# Ribosomal Silencing Factor RsfS and a Helical Minibinder: A Study in Recognition

The target is ribosomal silencing factor RsfS from a Paracoccaceae bacterium.

Target sequence: MQEKSQKTLSTIRDCLEDNKAFDIIEIDLKGKTEEADFMLIATGSSKTQISAISQKVMIKLKKEKVLSKIEGIDNCDWVLIDAGDVILNLFKKEVRNFYDLEKFWGSSF

Starting binder sequence: MTKYERVLKQAEKEIPLEIIEKMAKVAEEEGDLLFAMVFFQELIVYKKEGGSDEEIEERGEIVIKAIKELQ

Modelled complex:
Amino acid sequence: MQEKSQKTLSTIRDCLEDNKAFDIIEIDLKGKTEEADFMLIATGSSKTQISAISQKVMIKLKKEKVLSKIEGIDNCDWVLIDAGDVILNLFKKEVRNFYDLEKFWGSSF
Amino acid sequence: MTKYERVLKQAEKEIPLEIIEKMAKVAEEEGDLLFAMVFFQELIVYKKEGGSDEEIEERGEIVIKAIKELQ
Repeated sequence: MQEKSQKTLSTIRDCLEDNKAFDIIEIDLKGKTEEADFMLIATGSSKTQISAISQKVMIKLKKEKVLSKIEGIDNCDWVLIDAGDVILNLFKKEVRNFYDLEKFWGSSF
Repeated sequence: MTKYERVLKQAEKEIPLEIIEKMAKVAEEEGDLLFAMVFFQELIVYKKEGGSDEEIEERGEIVIKAIKELQ
């Protein structure tokens, strides 16, 4: 039986791939924090694409009855979606390089 | 208690209090609680894995500026 967090992860990952987000990194947070199981980090090519992807993710999460919150949608340099067990960070490329979340959360820590 | 509130209380126990309080103040003023929560969790993990308080304070100051700019 698939875990709830695995299903949520697959929903978001598929949405990112279907809408051509790139440099998608998946980080397993189990054992690092108890507040989420996975973090996804991805890059969008434009603010318009980031906005569109973010909205589609929120629609799919709502359809799956996953309680979620979103921040950064007004600016779209960095959109954060907290889907409970999965946290999505969707960035413009230069913004992603600046914050470098994968350095602090990544497997090469 | 919200996820933000749980994470903040954990950060207050584990991370240098001055920088956590500054980050929380800015996040609450700007309404960017999810961004701040991610950084609190990041710093907690970094500290547990042997990260220095000096590096944590430097990261926190970068985060404070970033939260203001994301608005």

All the structures and binding effects described here are computed predictions, and none was measured.

## Helix 3 beside Trp105, and helix 2

The first trial was E42K, on the binder's helix 3. As a result of E42K, affinity toward the target was predicted to be lost, so the starting design remained the incumbent. Glu42 had rested against the target's Phe104 and Trp105. Lys42 kept both neighbors and added side-chain hydrogen bonds to their backbone. Around it, however, binder residues Phe39, Val45 and Tyr46 lost contact with target Tyr99, Trp105 and Phe104 respectively, while Val38 gained Trp105. Those losses among aromatic neighbors may have outweighed the new hydrogen bonds, though the contacts do not settle the matter.

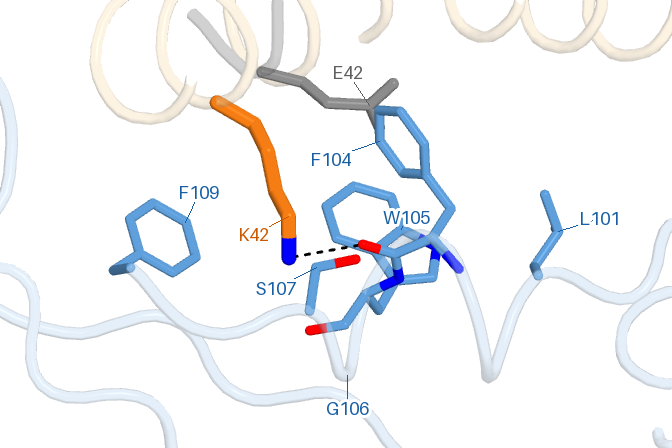
Close-up of E42K, with the old side chain in gray, the new one in orange and target residues, including Phe104 and Trp105, in blue. The close-ups each come from a single predicted structure, whose polar contacts are dashed; the description keeps to bonds found in a majority of the models.

The second trial moved to helix 2 with K22R. Assessed against the incumbent, the binder carrying K22R was predicted to perform like it, and the substitution was not kept. Neither Lys22 nor Arg22 had a lasting contact with the target, and both carry a positive charge. A conservative exchange away from the interface would be expected to change little.

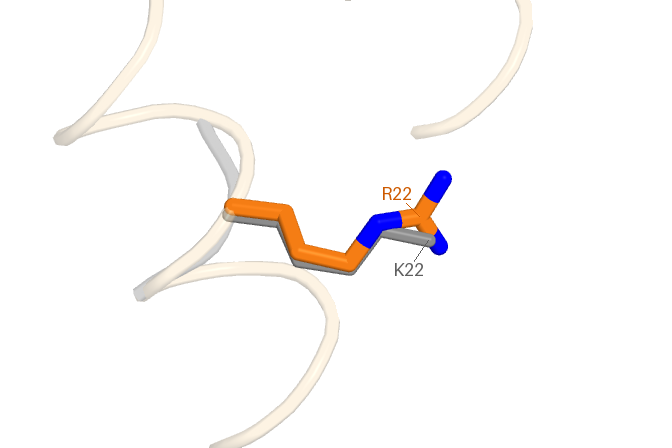
Close-up of K22R, where no target residue lies near enough to be drawn.

## Helix 1 at Glu35, and the middle of helix 3

The next trial was R6L, on helix 1. R6L was predicted to be a loss for binding, and Arg6 was retained. Arg6 had formed a salt bridge with the target's Glu35; Leu6 only grazed that residue. The likely reason is charge: leucine cannot pair with an acidic side chain.

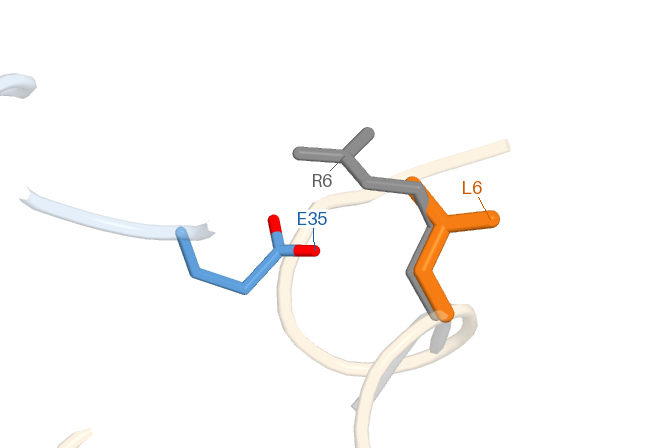
Close-up of R6L beside target residue Glu35.

Trial four tested Q41I, midway along helix 3. As a result of Q41I, affinity toward the target was predicted to be gained, and the substitution was carried forward. Gln41 had hydrogen-bonded to the target's Thr33 and touched Trp105. Ile41 gave up both and settled against Leu29 and Met39, a nonpolar match that probably suits it better. Elsewhere, Gln10 of the binder gained side-chain hydrogen bonds to Thr33 and to the backbone of Lys32, and Lys3 gained contact with Asp82. In exchange, Leu33 and Leu34 lost backbone hydrogen bonds to Glu71, and Leu34 also lost contact with Ile70.

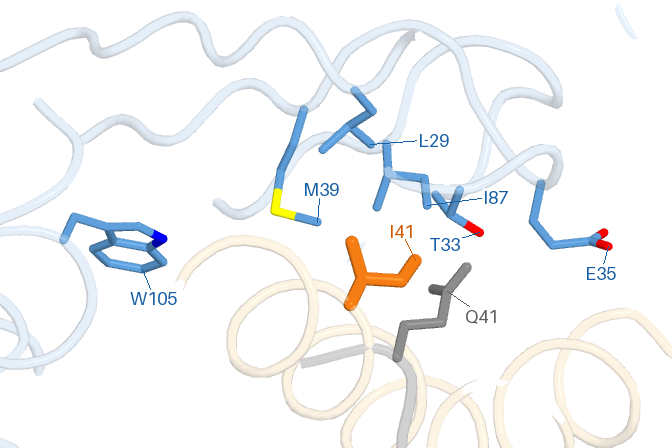
Close-up of Q41I, with target residues Leu29, Thr33, Met39 and Trp105 among those drawn.

## Helix 4 and the far end of helix 3

With Ile41 in the incumbent, the fifth trial was R59L, on helix 4. Assessed in this background, the binder with R59L was predicted to perform like the incumbent, and Arg59 stayed. Arg59 had hydrogen-bonded to the backbone of the target's Lys103 and lain against Lys103 and Phe104. Leu59 kept only Phe104. Small gains by Val38, Ile41 and Ile62, at target Ile87, Thr33 and Tyr99, may have offset the lost hydrogen bond.

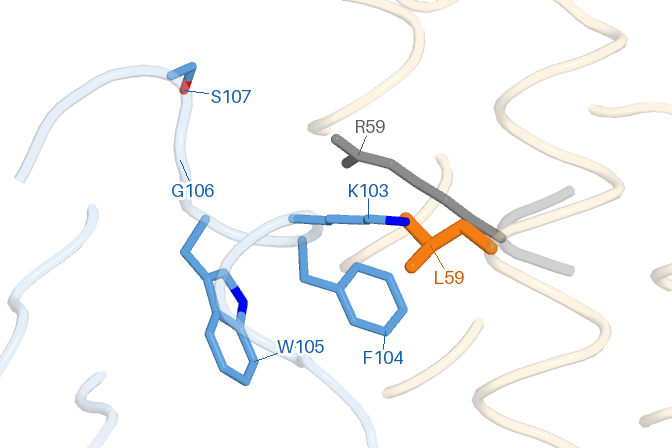
Close-up of R59L near target residues Lys103, Phe104 and Trp105.

The sixth trial was E49A, toward the far end of helix 3. E49A was predicted to be binding-neutral, and it was not adopted. Glu49 had made only a marginal contact with the target's Lys32, and Ala49 made none that lasted, so little was at stake locally. Farther off, Leu34 and Phe35 gained backbone hydrogen bonds to Glu71, and Leu34 gained contact with Ile70. Meanwhile Val38 and Ile41 lost Met39, and Phe39 lost Trp78.

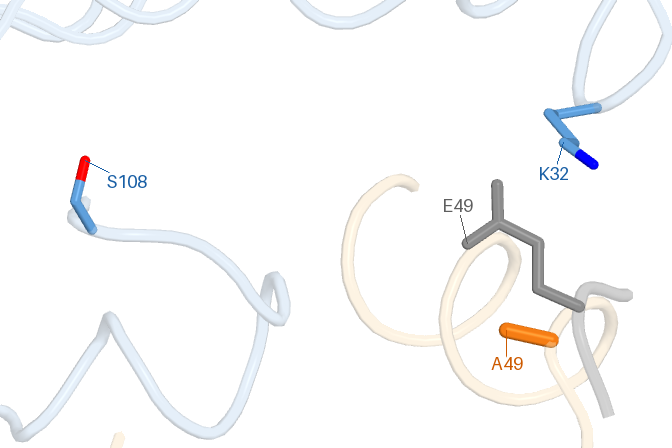
Close-up of E49A near target residues Lys32 and Ser108.

Y46F followed, also on helix 3. As a result of Y46F, affinity toward the target was predicted to be neither gained nor lost, and Tyr46 was kept. Tyr46 had met the target only lightly, at Ser107, whereas Phe46 lay against Phe104. Both side chains are aromatic and differ by one hydroxyl, which may be why the exchange mattered little. Other changes were mixed: Glu69 gained a hydrogen bond to Tyr99, Leu34 one to Glu71 through its backbone, and Phe35 contact with Gly72, while Phe39 lost Trp78 and Arg59 lost Lys103.

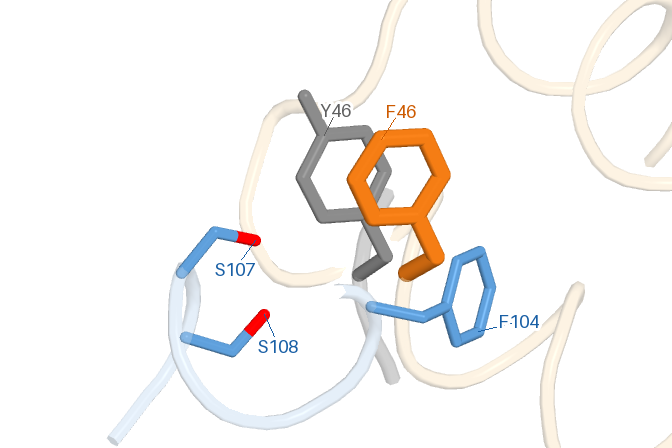
Close-up of Y46F near target residues Phe104, Ser107 and Ser108.

Trial eight was V45W, one turn of helix 3 beyond Ile41. Assessed against the incumbent, the binder with V45W was predicted to perform equally well, and Val45 remained. Val45 had touched the target's Lys32. The much larger Trp45 reached Ile27, Leu29 and Trp105 as well. Val38 gained Ile87, and Lys48 gained a side-chain hydrogen bond to the backbone of Lys32, but Lys3 lost contact with Asp82. The contacts do not explain why so much added surface brought no predicted benefit.

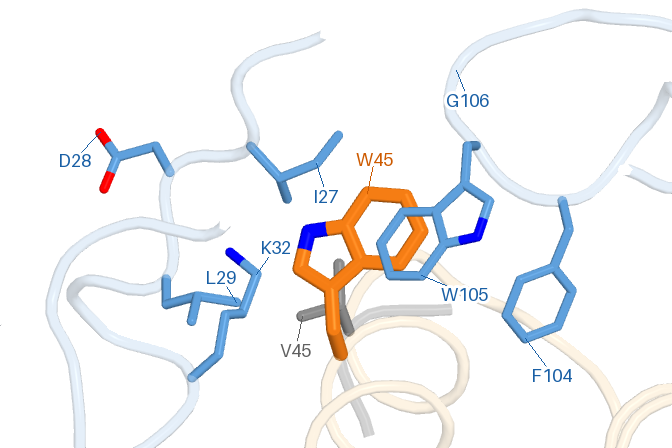
Close-up of V45W, with target residues Ile27, Leu29, Lys32 and Trp105 among those drawn.

## The aromatic side chains of helix 3, and position 41

The ninth trial was F39K, on helix 3. F39K was predicted to be a loss for binding, and Phe39 was retained. Phe39 had sat against the target's Trp78 and Phe104; Lys39 kept Trp78 alone. Exchanging an aromatic ring for a charged chain between two aromatic residues probably cost favorable contact. Phe35 also lost Glu71, and Arg59 lost both its contact with Lys103 and its hydrogen bond to that residue's backbone.

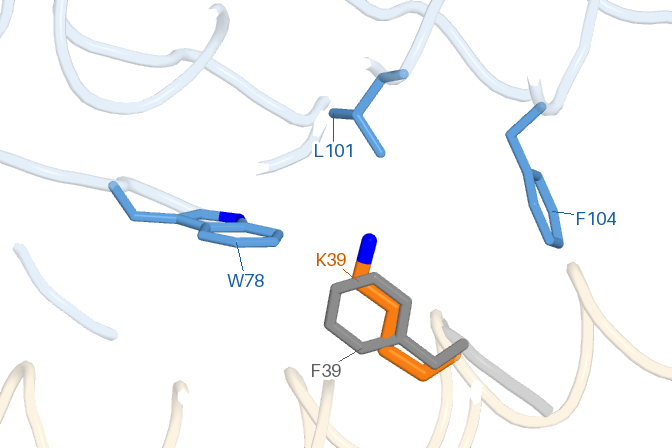
Close-up of F39K near target residues Trp78, Leu101 and Phe104.

F35W came next, near the start of the same helix. As a result of F35W, affinity toward the target was predicted to be neither gained nor lost, and Phe35 stayed in place. Phe35 had contacted the target's Glu71, Trp78 and Leu80. Trp35 held all three and added Gly72, so one aromatic side chain seems to have stood in for another. Glu49 gained Lys32, while Arg59 again gave up its interactions with Lys103.

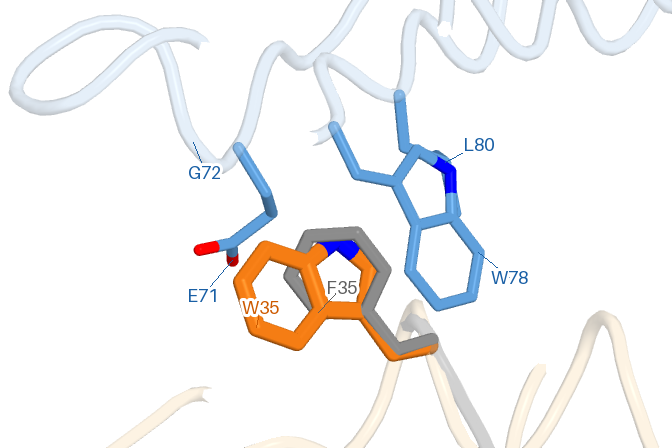
Close-up of F35W near target residues Glu71, Gly72, Trp78 and Leu80.

The eleventh trial, I41E, returned to position 41. Assessed against the incumbent, the binder with I41E was predicted to underperform, and Ile41 was kept. Ile41 had lain against the target's Leu29 and Met39. Glu41 instead hydrogen-bonded to Thr33 and touched Thr33, Glu35 and Trp105. Placing a negative charge near Glu35 was probably unfavorable. The binder also changed its placement on the target: Leu33, Leu34 and Phe35 gained backbone hydrogen bonds to Glu71, but Arg6 lost contact with Glu35 and Gln10 lost its hydrogen bonds to Lys32 and Thr33. The loss therefore cannot be assigned to position 41 alone.

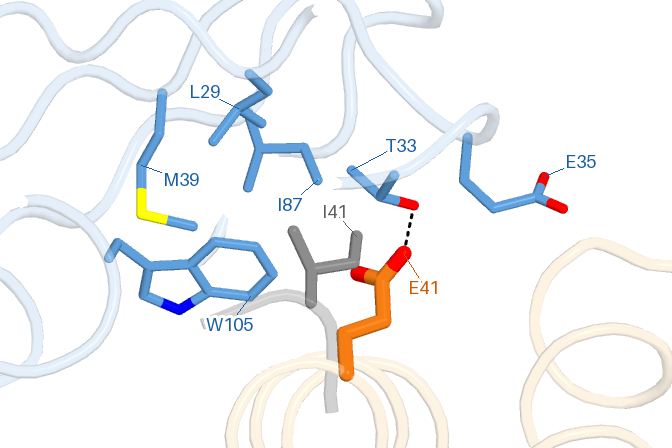
Close-up of I41E, with target residues Leu29, Thr33, Glu35, Met39 and Trp105 among those drawn.

## Lys3 on helix 1, and Val38 on helix 3

Next came K3N, near the binder's first residue. K3N was predicted to be a loss for binding, and Lys3 stayed. Lys3 had formed a salt bridge with the target's Asp82, side-chain hydrogen bonds to the backbone of Glu35 and Gly84, and further contact with Glu35. Asn3 kept only a hydrogen bond to Asp82. The missing positive charge is the likeliest reason, since both acidic residues lie close by. New contacts from Val38 and Phe39 to Leu101, and from Phe39 to Tyr99, did not make up the difference; Arg59 lost its interactions with Lys103.

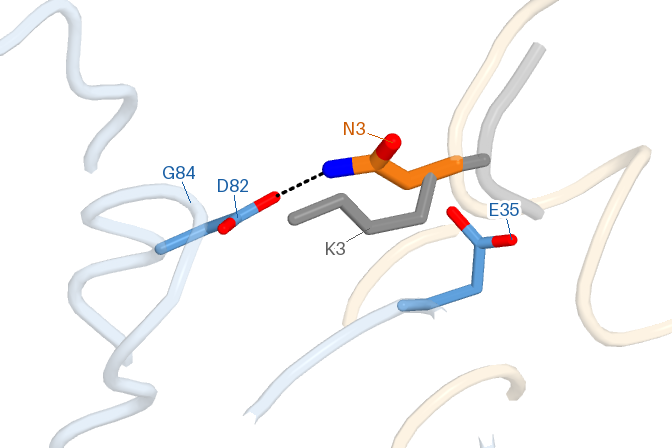
Close-up of K3N near target residues Glu35, Asp82 and Gly84.

The thirteenth trial was V38Q, on helix 3. As a result of V38Q, affinity toward the target was predicted to be lost, and Val38 was retained. Both side chains touched the target's Met39 and Leu80, so the list of neighbors did not change. What changed was polarity: glutamine's amide probably fits poorly against nonpolar residues. Leu34 and Phe35 gained backbone hydrogen bonds to Glu71, but Ile41 lost Met39 and Arg59 lost Lys103.

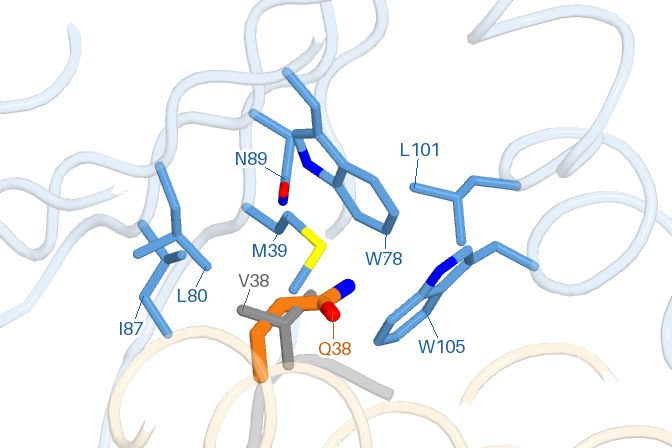
Close-up of V38Q, with target residues Met39, Trp78, Leu80 and Leu101 among those drawn.

K3R then revisited helix 1. Assessed against the incumbent, the binder with K3R was predicted to perform alike, and Lys3 was left in place. Arg3 preserved the salt bridge with the target's Asp82, the hydrogen bonds to the backbone of Glu35 and Gly84, and the contact with Glu35. Keeping the positive charge probably kept the interaction. Elsewhere, Val38 exchanged Met39 for Ile87, Phe39 lost Trp78, and Glu49 and Ile62 gained Lys32 and Tyr99.

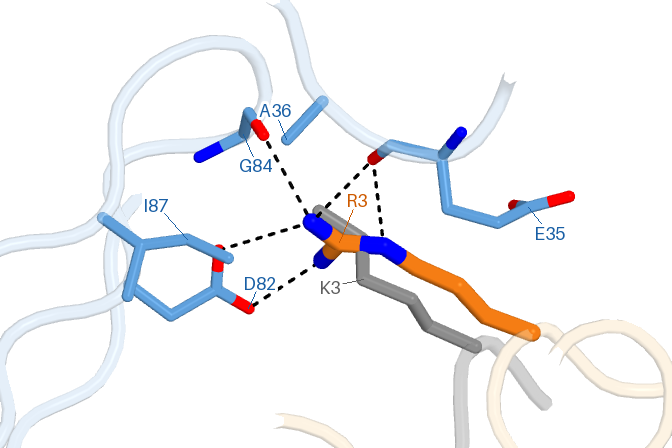
Close-up of K3R, with target residues Glu35, Asp82 and Gly84 among those drawn.

## From Trp78 to Phe109: helices 3 and 4

The fifteenth trial was F39Y. F39Y was predicted to be a gain for binding, and it joined Q41I in the incumbent. Phe39 had contacted the target's Trp78 and Phe104. Tyr39 kept Trp78, exchanged Phe104 for Leu101, and formed a side-chain hydrogen bond to the backbone of Tyr99. An aromatic ring that also offers a hydroxyl may suit this mixed surface. Nearby, Val38 gained Leu101, Tyr46 gained Phe104, and Arg59 moved its hydrogen bond from the backbone of Lys103 to that of Asp100.

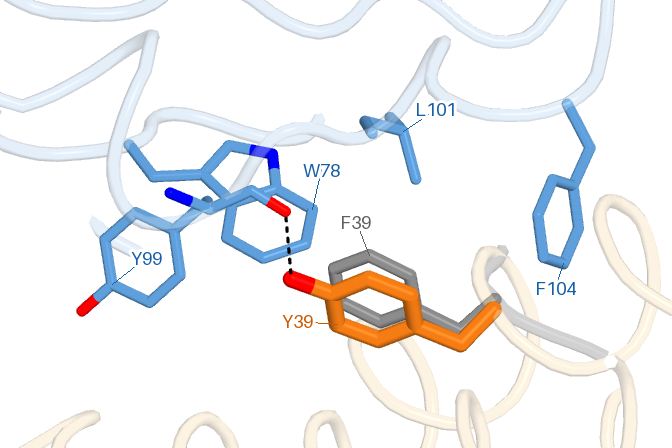
Close-up of F39Y near target residues Trp78, Tyr99, Leu101 and Phe104.

Trial sixteen was E42K once more, now alongside Ile41 and Tyr39. As a result of E42K, affinity toward the target was predicted to be gained, and Lys42 was carried forward. Glu42 had touched the target's Phe104 and Trp105. Lys42 kept Trp105 and formed a salt bridge with Asp100, an attraction absent when the same substitution was tried in the starting design. That ion pair may account for the different outcome, but two other residues had changed in between, and the trials do not show which mattered. Nearby contacts also rearranged, with Val45 trading Trp105 for Phe109.

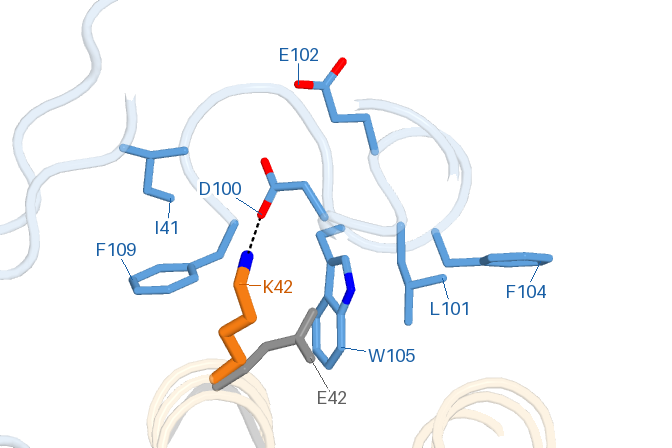
Close-up of E42K beside Ile41 and Tyr39, with target residues Asp100, Phe104 and Trp105 among those drawn.

The following trial was V45Q. Assessed against the new incumbent, the binder with V45Q was predicted to underperform by a large margin, and Val45 was kept. Val45 had lain against the target's Lys32 and Phe109; Gln45 retained only Lys32. Polar glutamine is probably a poor substitute beside an aromatic ring. Lys42 also lost its salt bridge with Asp100, and Ile62 lost Leu101, so the damage may have spread beyond position 45.

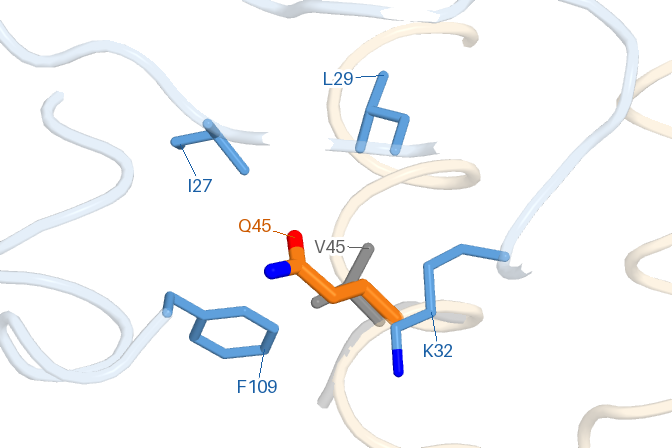
Close-up of V45Q near target residues Ile27, Leu29, Lys32 and Phe109.

F35Y was tried next. F35Y was predicted to be binding-neutral, and Phe35 stayed. Tyr35 kept contact with the target's Glu71, Trp78 and Leu80 and added side-chain hydrogen bonds to the backbone of Gly72 and Trp78. Their benefit may have been offset by the cost of taking the hydroxyl out of water.

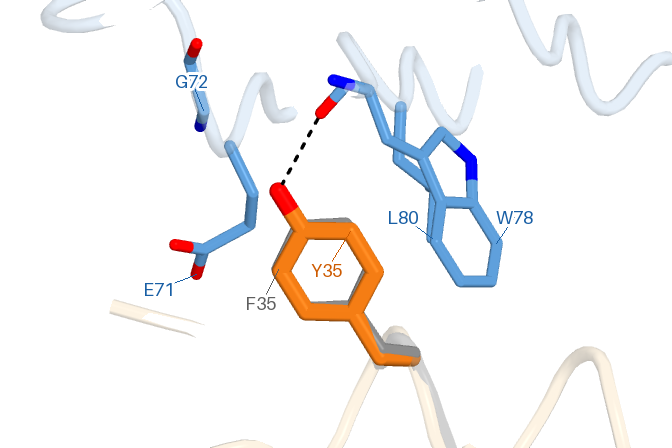
Close-up of F35Y near target residues Glu71, Gly72, Trp78 and Leu80.

Then R59L was tried in the newer background. As a result of R59L, affinity toward the target was predicted to be neither gained nor lost, and Arg59 remained. Arg59 had hydrogen-bonded to the backbone of the target's Phe104 and touched Phe104 and Trp105. Leu59 lost the hydrogen bond but kept both aromatic contacts, which may be the part that counts. Glu69 lost contact with Tyr99.

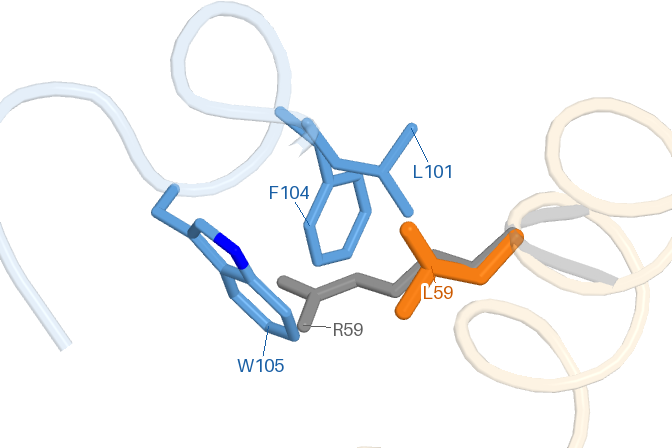
Close-up of R59L near target residues Leu101, Phe104 and Trp105.

## The resulting complex

The overall best was the incumbent after these trials: the starting design with Q41I, F39Y and E42K. It was predicted to bind far better than the starting design.

Final binder sequence: MTKYERVLKQAEKEIPLEIIEKMAKVAEEEGDLLFAMVYFIKLIVYKKEGGSDEEIEERGEIVIKAIKELQ

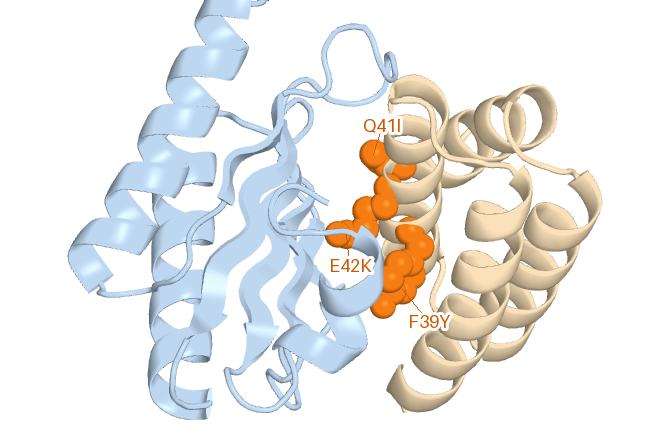
The whole final complex, with the target in pale blue, the binder in pale orange and the side chains that differ from the start as orange spheres.

## What this target wants from a binder

The predictions favor a binder whose helix 3 carries a mostly nonpolar and aromatic face. Position 41 favors isoleucine against Leu29 and Met39; glutamine and glutamate both fared worse there. Val38 and Val45 also call for nonpolar side chains, since glutamine was unfavorable at each, most severely at 45. Size alone was no advantage at 45, where tryptophan was neutral in an earlier background.

Position 39 favors an aromatic side chain, with tyrosine ahead of phenylalanine and lysine a poor choice. At position 35, phenylalanine, tryptophan and tyrosine were interchangeable; nothing nonaromatic was tried.

On helix 1, position 3 favors a positive charge facing Asp82 and Glu35, supplied equally well by lysine or arginine. Arg6 likewise appears to earn its place opposite Glu35, though leucine was the only alternative tried. Lysine at 42 is favored only in the right setting: it was a loss in the starting design and a gain beside Ile41 and Tyr39, where it paired with Asp100.

Other positions were more tolerant. Arg59 could become leucine in two backgrounds, and the single changes tried at 22, 46 and 49 made little difference. The predictions advise against polar replacements at 38, 41 and 45, and against giving up positive charge at 3 and 6. They also caution against judging a substitution by its added contacts alone, because several that gained contacts or hydrogen bonds brought no predicted improvement.